The starting design is an antibody Fv directed at a cytoplasmic protein from Streptococcus; the target sequence may cover just one domain. All structures here are models, and every statement about binding comes from a prediction of the interface, not a measurement.

Target: MASYRQNIQIWKFGGHPAEYSDLYDLTVSGQKTASSYWFAEDEYDMDSLDQAGDRSIMLDNLDQPTREVLLVTDKVIVEKFSDISVETAYANGEGNRTVADWQRIFGDFWKKYLPTVGLEFSEDGLVVTEFFHVEEE

Starting Fv: VH: EVQLQQSGPELVKPGASVKMSCKASGYGSGGMIVNWVKQSHGKSLEWIGRIDGFLDYTFYNQKFKGKATLTVDKSSRTAHMELRSLTSADSALYFCVREIDGRKSLIRYWGQGTTVTVSS VL: DILLTQSPAILSVSPGERVSFSCRASQSIYNLLHWYQQRTNGSPRLVIKYATTLDSGIPSRFSGSGSGTDFTLSINSVESEDIADYYCQQDFWLPYTFGGGTKLEIK

Co-folded model of the target and the binder:
């Protein structure tokens, strides 16, 4: 049994929970090594961001989980949506792994999501990307 | 700071249904992700379910499937729970509880509770 | 479902004594175990999060320990305002579950 740090938490992807099995498989295979979320200033301060060495638990399904895996955070970066790096898009592992496809996928999602929480999508909006690896032991 | 205001007490007949509300006020990113918890006399706590009003996805404790229905009205930012086919076993205090936003799963902000009394 | 077993059901102590509350999970839940205080006619209030982390505004006489399956909440010098029911709760696996609670009384 691995030693645990404070604040182990359940990893939650955006999108419908039924997609978690696919995202789980991408993560375990090593194709997906990063995930991005919108920085909402009223929900975060600098102390609330994950740090290198933090651990999370990814489940293959929230309703009827059958598998779990530990993720270890390698780094966290903040980028403008319009300035998303090739590294971020590739590490995210979804779609064709290009900046253009990353911006289409996440842009389409955030344009719909952000108004529901009283925010507005912006090309200058800040995106937090967490890079991670699966803990093999 | 997030505050949750629940609707007032309900006195209902067996076999009836009741629909209670939970309205969030103050700033709260993460939309309307709301959990519901039942507290019976004897003080036991049971998680009923979780609704994500943006994804239109609801998780139910199997014990409450068919008994409880969770919905969210996005325009008023109000969550609702309907309980059907009420019996004396449904008499309890019902809390709405908001999760901390983002990737954290901690339930944290509790409403004041809605008392349901089923008189037989 | 993950069963959380709290013991004892009632703790009856004198002011100033140290008390410990036990919570045991039916399977490993890592550190995803939280402790709540509920005073009479009140809503539950978070005391300890992630097994060991004191929530903001909670007095330092409260502490938490444990991981995996065995967890402890402690108050090192009980005060009258600590009279309440105490619950553990896990959020590792749906459905989320609560322990049966421990009532703290002051003699």
């Amino acid at each position: 049994m691995a030693s645990y740090r404070q604040n182990i938490q359940i990893w939650k992807f955006g999108g419908h929970p039924a997609e978690y099995s696919d995202l789980y498989d991408l993560t375990v295979s090593g194709q997906k090594t990063a995930s991005s979320y919108w920085f909402a200033e009223d929900e975060y301060d600098m102390d609330s961001l994950d740090q290198a060495g933090d651990r999370s638990i990814m489940l293959d399904n929230l309703d009827q989980p059958t598998r779990e895996v530990l993720l270890v955070t390698d780094k966290v970066i903040v980028e403008k949506f319009s300035d998303i790096s090739v590294e971020t898009a590739y590490a995210n592992g979804e779609g064709n792994r290009t900046v253009a496809d990353w911006q289409r996928i996440f842009g389409d999602f955030w344009k719909k999501y952000l108004p529901t929480v009283g925010l507005e999508f912006s090309e200058d909006g800040l995106v937090v990307t967490e890079f991670f690896h699966v803990e093999e032991e | 700071e997030v505050q949750l205001q629940q609707s007032g007490p309900e006195l209902v007949k067996p076999g009836a249904s009741v629909k209670m509300s939970c309205k969030a006020s103050g700033y709260g990113s993460g939309g309307m992700i709301v959990n519901w918890v039942k507290q019976s006399h004897g003080k036991s706590l049971e998680w009923i379910g979780r609704i994500d009003g943006f994804l239109d996805y609801t998780f139910y404790n199997q014990k409450f499937k068919g008994k409880a229905t969770l919905t969210v009205d996005k325009s008023s930012r109000t969550a609702h729970m309907e309980l059907r086919s009420l019996t004396s076993a449904d008499s309890a205090l019902y809390f709405c509880v908001r999760e901390i936003d983002g990737r954290k799963s901690l339930i944290r902000y509790w409403g004041q509770g809605t008392t349901v009394t089923v008189s037989s | 479902d993950i069963l959380l077993t709290q013991s004892p059901a009632i703790l009856s102590v004198s002011p100033g004594e140290r008390v410990s509350f036990s919570c045991r999970a039916s399977q490993s839940i890592y550190n995803l175990l939280h402790w709540y205080q509920q005073r009479t006619n009140g809503s539950p209030r978070l005391v300890i999060k992630y097994a060991t982390t004191l929530d903001s505004g909670i007095p330092s006489r409260f502490s938490g320990s444990g991981s995996g399956t065995d967890f402890t909440l402690s108050i090192n010098s009980v005060e009258s305002e600590d009279i309440a029911d105490y619950y553990c709760q896990q959020d590792f696996w749906l459905p989320y579950t609560f322990g049966g609670g421990t009532k703290l009384e002051i003699k």

Numbering is sequential along each chain. Residues marked VH or VL belong to the antibody, and unmarked ones to the target.

CDR-H3 lies along the target loop from Q9 to K12, with VH R103 forming salt bridges to D50 and E130. K12 pairs with VH E99 but also sits near the like-charged VH R50. In CDR-H2, VH F54 rests against helical F109, K112, Y113 and T116. The VL loops cover N7, I8, I10, I57, L62 and P65. Each candidate is built on, and compared with, the incumbent, the best design so far.

## Candidate 1

VH takes L to S at position 55, F to K at 59 and K to N at 104, while VL takes Y to V at 30. The candidate underperforms in silico by a wide margin.

No reliable pose emerges, so the new contacts are unknown. The original residues touched G15, P17, L62, D63, Q9, I57 and L70, and VL Y30 hydrogen-bonded to E68. Disturbing so much at once may remove too much support.

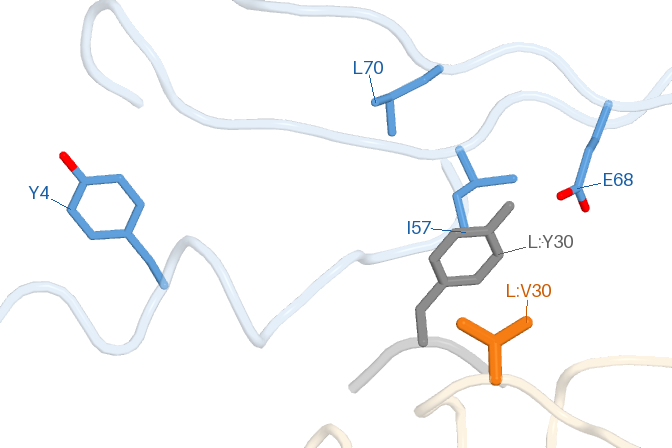
Y to V at VL position 30 near I57, E68 and L70, with the old side chain gray, the new one orange and target residues blue. Each close-up shows one of several predicted models, with close polar atoms joined by dashes; the text counts only contacts that most of the models share.

## Candidate 2

G to A at VH position 28 and G to M at 31 leave predicted binding about unchanged.

The glycines only grazed E43, Y113 and V117, and neither replacement keeps a stable contact. A few VL contacts lapse, with little apparent cost. The starting design remains the incumbent.

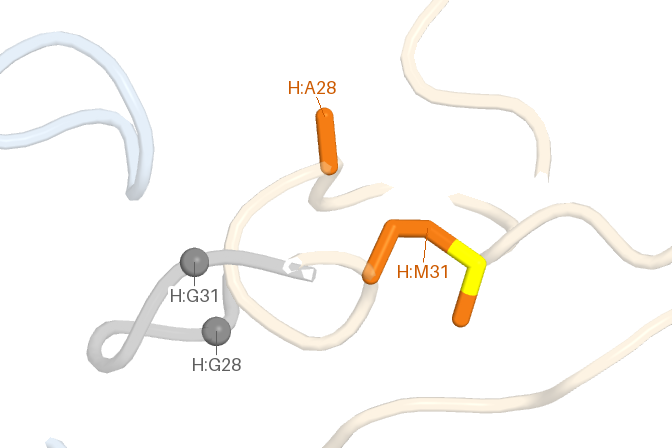
G to A at VH position 28 and G to M at 31, with the old binder overlaid on the new pose and no target residue near enough to draw.

## Candidate 3

G to R at VH position 102 and R to K at 103 are predicted to improve binding.

Where glycine just brushed K12, VH R102 lies against Y113, as arginine often does with aromatic rings. VH K103 keeps the contacts with W11 and Y37 and the salt bridges to D50 and E130, and adds a main-chain hydrogen bond with K12. The pose shifts, parting K12 from both VH R50 and VH E99. Either substitution could drive the gain, and both carry forward in the new incumbent.

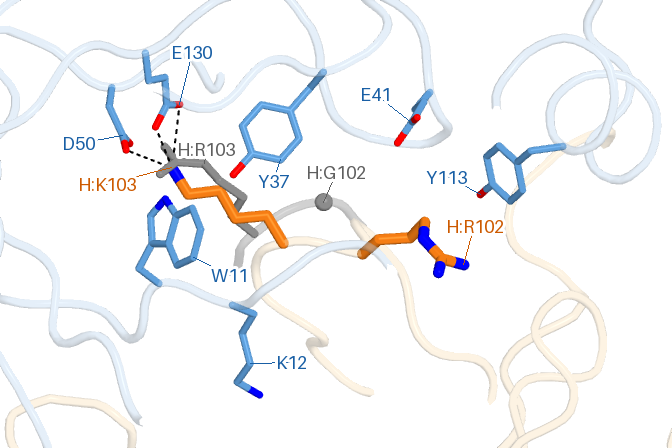
G to R at VH position 102 and R to K at 103, with W11, K12, Y37, D50, Y113 and E130.

## Candidate 4

This candidate combines S to I at VH position 29, L to D at VH 55, W to S at VL 93 and L to K at VL 94. It outperforms the incumbent in silico.

VL L94 lay against L62 and D63, with a main-chain bond to L62. VL K94 instead forms a salt bridge with D63 and backbone hydrogen bonds with D63 and Q64. VH Y57 also bonds to D63, and VL D91 pairs with K12. This polar network plausibly outweighs the packing that VL S93 gives up at L59 and P65, and VH D55 at G15 and H16. VH I29 still touches D42. No substitution is tested alone, and all four pass into the new incumbent.

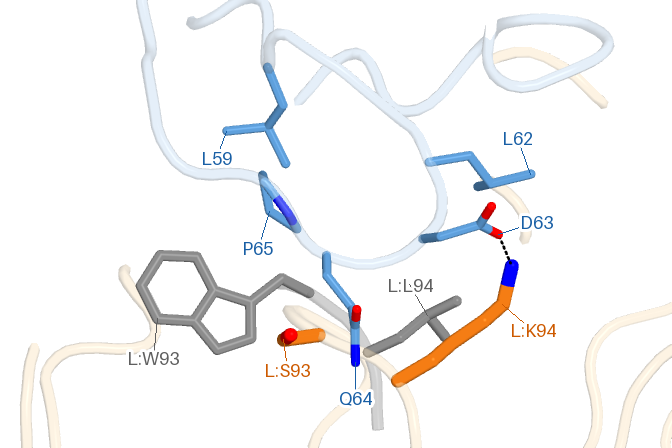
L to K at VL position 94 and W to S at 93, beside L59, L62, D63, Q64 and P65.

## Candidate 5

With G to H at VH position 30 and F to L at VL 92, binding is predicted to be impaired.

VH H30 skims T116 instead of E43 and V117, and VL L92 still meets L59 and P65. These contacts offer no clear explanation.

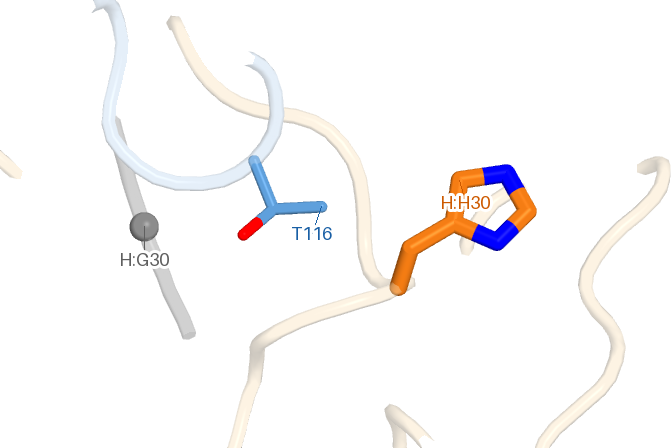
G to H at VH position 30 near T116, with the old binder overlaid on the new pose.

## Candidate 6

F to H at VH position 54 and K to N at 104 are predicted to destabilize the complex severely.

VH H54 keeps Y113 and adds T116 but loses F109 and K112, suggesting that a polar ring suits this greasy patch poorly. VH N104 moves from Q9 to I10 and K12. VH R102 leaves Y113 for Y37 and Y44, and the salt bridge from VL D91 to K12 breaks.

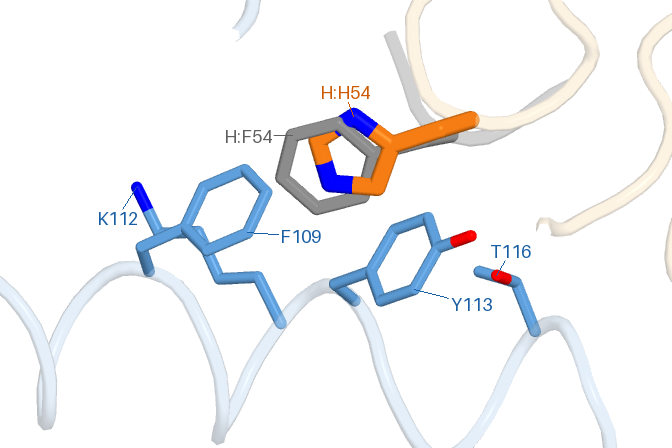
F to H at VH position 54, with F109, K112, Y113 and T116.

## Candidate 7

VH receives G to H at position 30 and I to Y at 100, and the result underperforms in silico.

VH Y100 reaches D45 and bonds to its backbone, where isoleucine had no lasting partner. VH H30 stays marginal. However, the pose moves, and CDR-H3 loses its contacts with Y113 and Q9 and its main-chain bond to K12, probably a poor exchange.

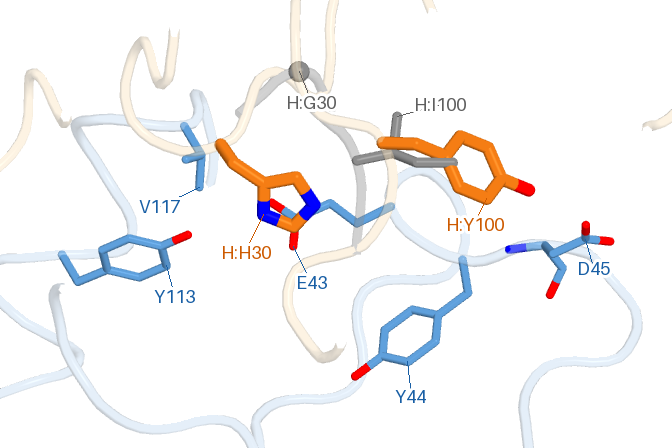
I to Y at VH position 100 and G to H at 30, with E43, D45, Y113 and V117.

## Candidate 8

M to P at VH position 32 and S to R at 105 are predicted to impair binding.

VH P32 gains faint contact with Y113, T116 and V117. VH R105 presses against K12 and L62, which serine only approached. A positive charge beside K12 may be unfavorable, or proline may strain CDR-H1.

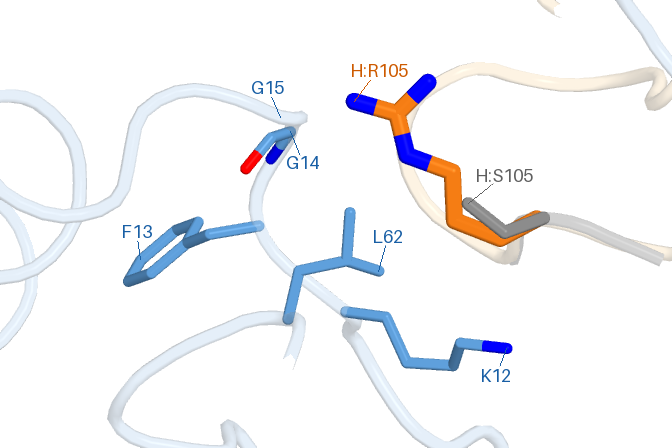
S to R at VH position 105, near K12 and L62.

## Candidate 9

The substitutions are G to A at VH position 30, F to Y at VH 59, S to Y at VL 93 and K to R at VL 94. Together they are predicted to destabilize the complex.

VL R94 retains the D63 salt bridge and bonds to the L62 backbone, but loses lysine's backbone bonds with D63 and Q64. VH Y59 bonds to D63 while leaving Q64. VL Y93 takes over P65 from VL F92, and VH A30 merely brushes T116. Charge pairing alone seems insufficient on this loop.

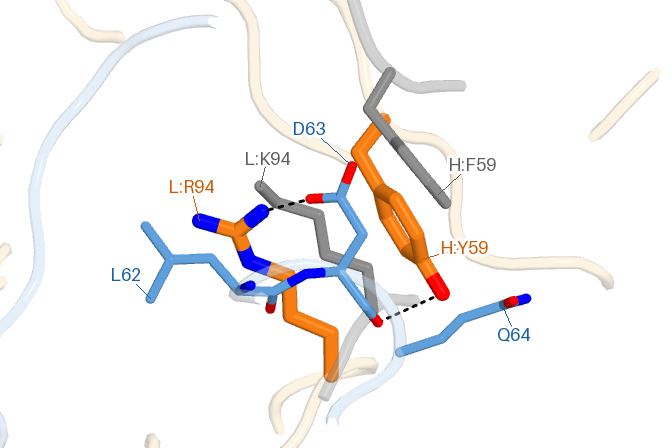
K to R at VL position 94 and F to Y at VH 59, with L62, D63 and Q64.

## Candidate 10

Pairing K to N at VH position 104 with F to L at VL 92 gives a candidate that underperforms in silico.

VH N104 gives up Q9 for slight contact with I10 and K12, while VL L92 keeps L59 and P65. VH R102 gains a salt bridge to E43. Both substitutions also appear in earlier unfavorable candidates, but never alone, so the cause stays open.

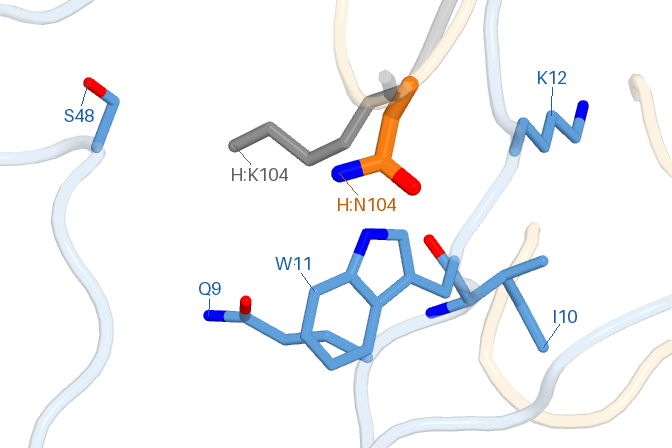
K to N at VH position 104, with Q9, I10 and K12.

## Candidate 11

D to T at VH position 101 and K to L at 103 accompany Y to W at VL position 30 and N to S at 31. The set is predicted to impair binding.

VH L103 touches Y37 but loses W11, the main-chain bond with F13 and the E130 salt bridge. VL S31 drops the hydrogen bonds to N7 and I8. VL W30 keeps the E68 bond and adds L70, while VH T101 remains peripheral. In the shifted pose, K12 leaves VL D91 and again nears VH R50. The lost polar pairings probably matter most.

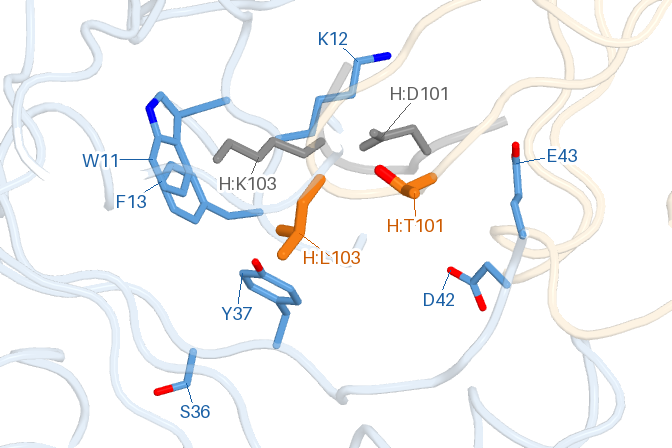
K to L at VH position 103 and D to T at 101, with W11, K12, F13, Y37 and D42.

## Candidate 12

G to N at VH position 31 and R to D at 98 are predicted to destabilize the complex.

VH N31, like glycine, hardly engages the helix around V117. VH D98 loses arginine's salt bridge to E43, and an acid likely suits that acidic neighborhood poorly. The pose changes, and VL D91 releases K12.

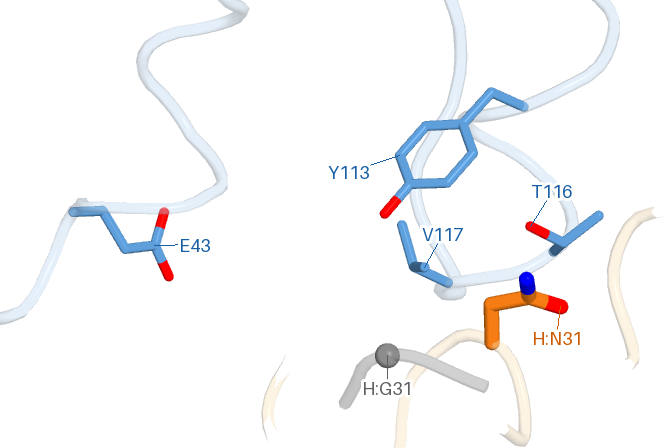
G to N at VH position 31, near T116 and V117.

## Candidate 13

F to L at VH position 54 with S to A at VL 93 performs about as well as the incumbent in silico, without replacing it.

VH L54 preserves the contacts with F109, K112 and Y113, so hydrophobicity may matter more here than aromaticity. VL A93, like serine, makes only light contact. VH K104 trades Q9 for a backbone bond to K12 without evident penalty.

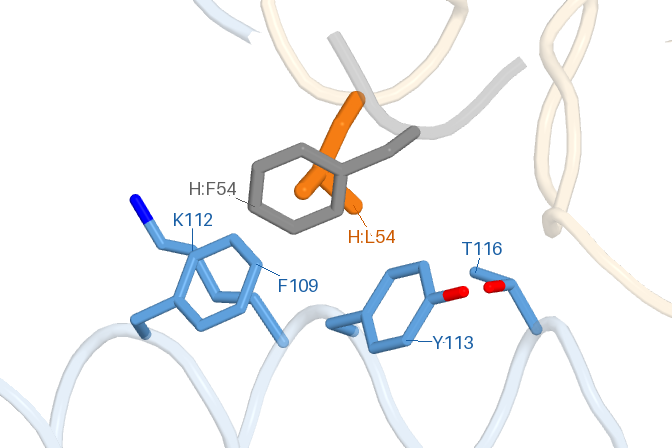
F to L at VH position 54, with F109, K112, Y113 and T116.

## Candidate 14

VH takes Y to W at position 27, Y to E at 57 and R to H at 98, and VL takes F to R at 92. The combination underperforms in silico.

VH E57 abandons H16, P17 and D63, and VH H98 loses E43. VL R92 exchanges L59 and P65 for a salt bridge to E68, which no longer bonds to VL Y30. VH W27 moves from the edge of D42 onto V117 and G118. The shifted pose offers further salt bridges, but apparently not enough to compensate.

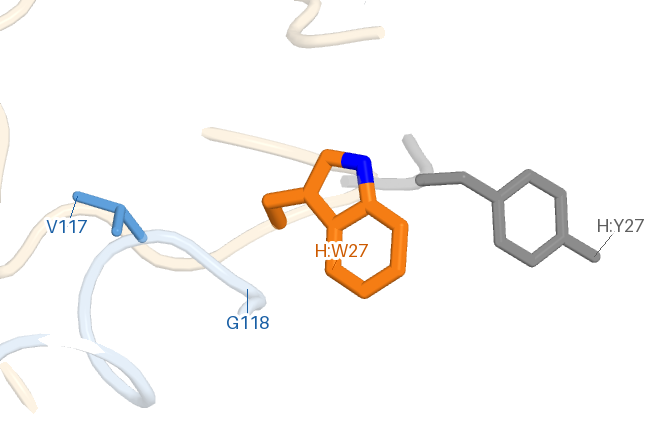
Y to W at VH position 27 near V117 and G118, with the old binder overlaid on the new pose.

## What the predictions favor

Candidate 4 is the best overall, far outperforming the start in silico with a confidently modelled interface. It carries VH I29, D55, R102 and K103, and VL S93 and K94.

Final Fv: VH: EVQLQQSGPELVKPGASVKMSCKASGYGIGGMIVNWVKQSHGKSLEWIGRIDGFDDYTFYNQKFKGKATLTVDKSSRTAHMELRSLTSADSALYFCVREIDRKKSLIRYWGQGTTVTVSS VL: DILLTQSPAILSVSPGERVSFSCRASQSIYNLLHWYQQRTNGSPRLVIKYATTLDSGIPSRFSGSGSGTDFTLSINSVESEDIADYYCQQDFSKPYTFGGGTKLEIK

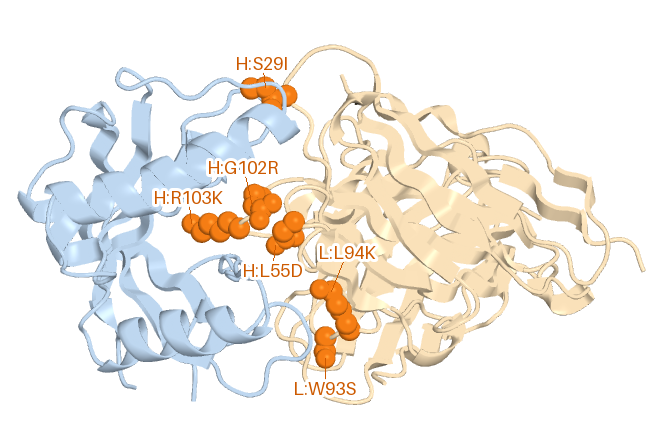
The final complex, with the target pale blue, the binder pale orange and side chains that differ from the start as orange spheres.

Because substitutions come in groups, preferences at single positions are inferences. The predictions favor charge matching supported by backbone hydrogen bonds: lysine at VH 103 for E130 and the K12–F13 backbone, lysine at VL 94 for D63 and Q64, arginine at VH 98 for E43, and aspartate at VL 91 for K12.

The helical patch around Y113 appears to suit phenylalanine or leucine at VH 54, with arginine at VH 102 alongside. The models also favor keeping VH Y57 against H16, P17 and D63, VH K104, VL Y30 at E68, VL N31 at N7 and I8, and VL F92 over L59 and P65. Serine or alanine fits VL 93.

Enlarging the CDR-H1 glycines brings no predicted benefit. The predictions weigh against combinations that put a polar ring at VH 54, remove the positive charge at VH 98, 103 or 104, add one beside K12, or gain peripheral contacts at the cost of the central hydrogen bonds.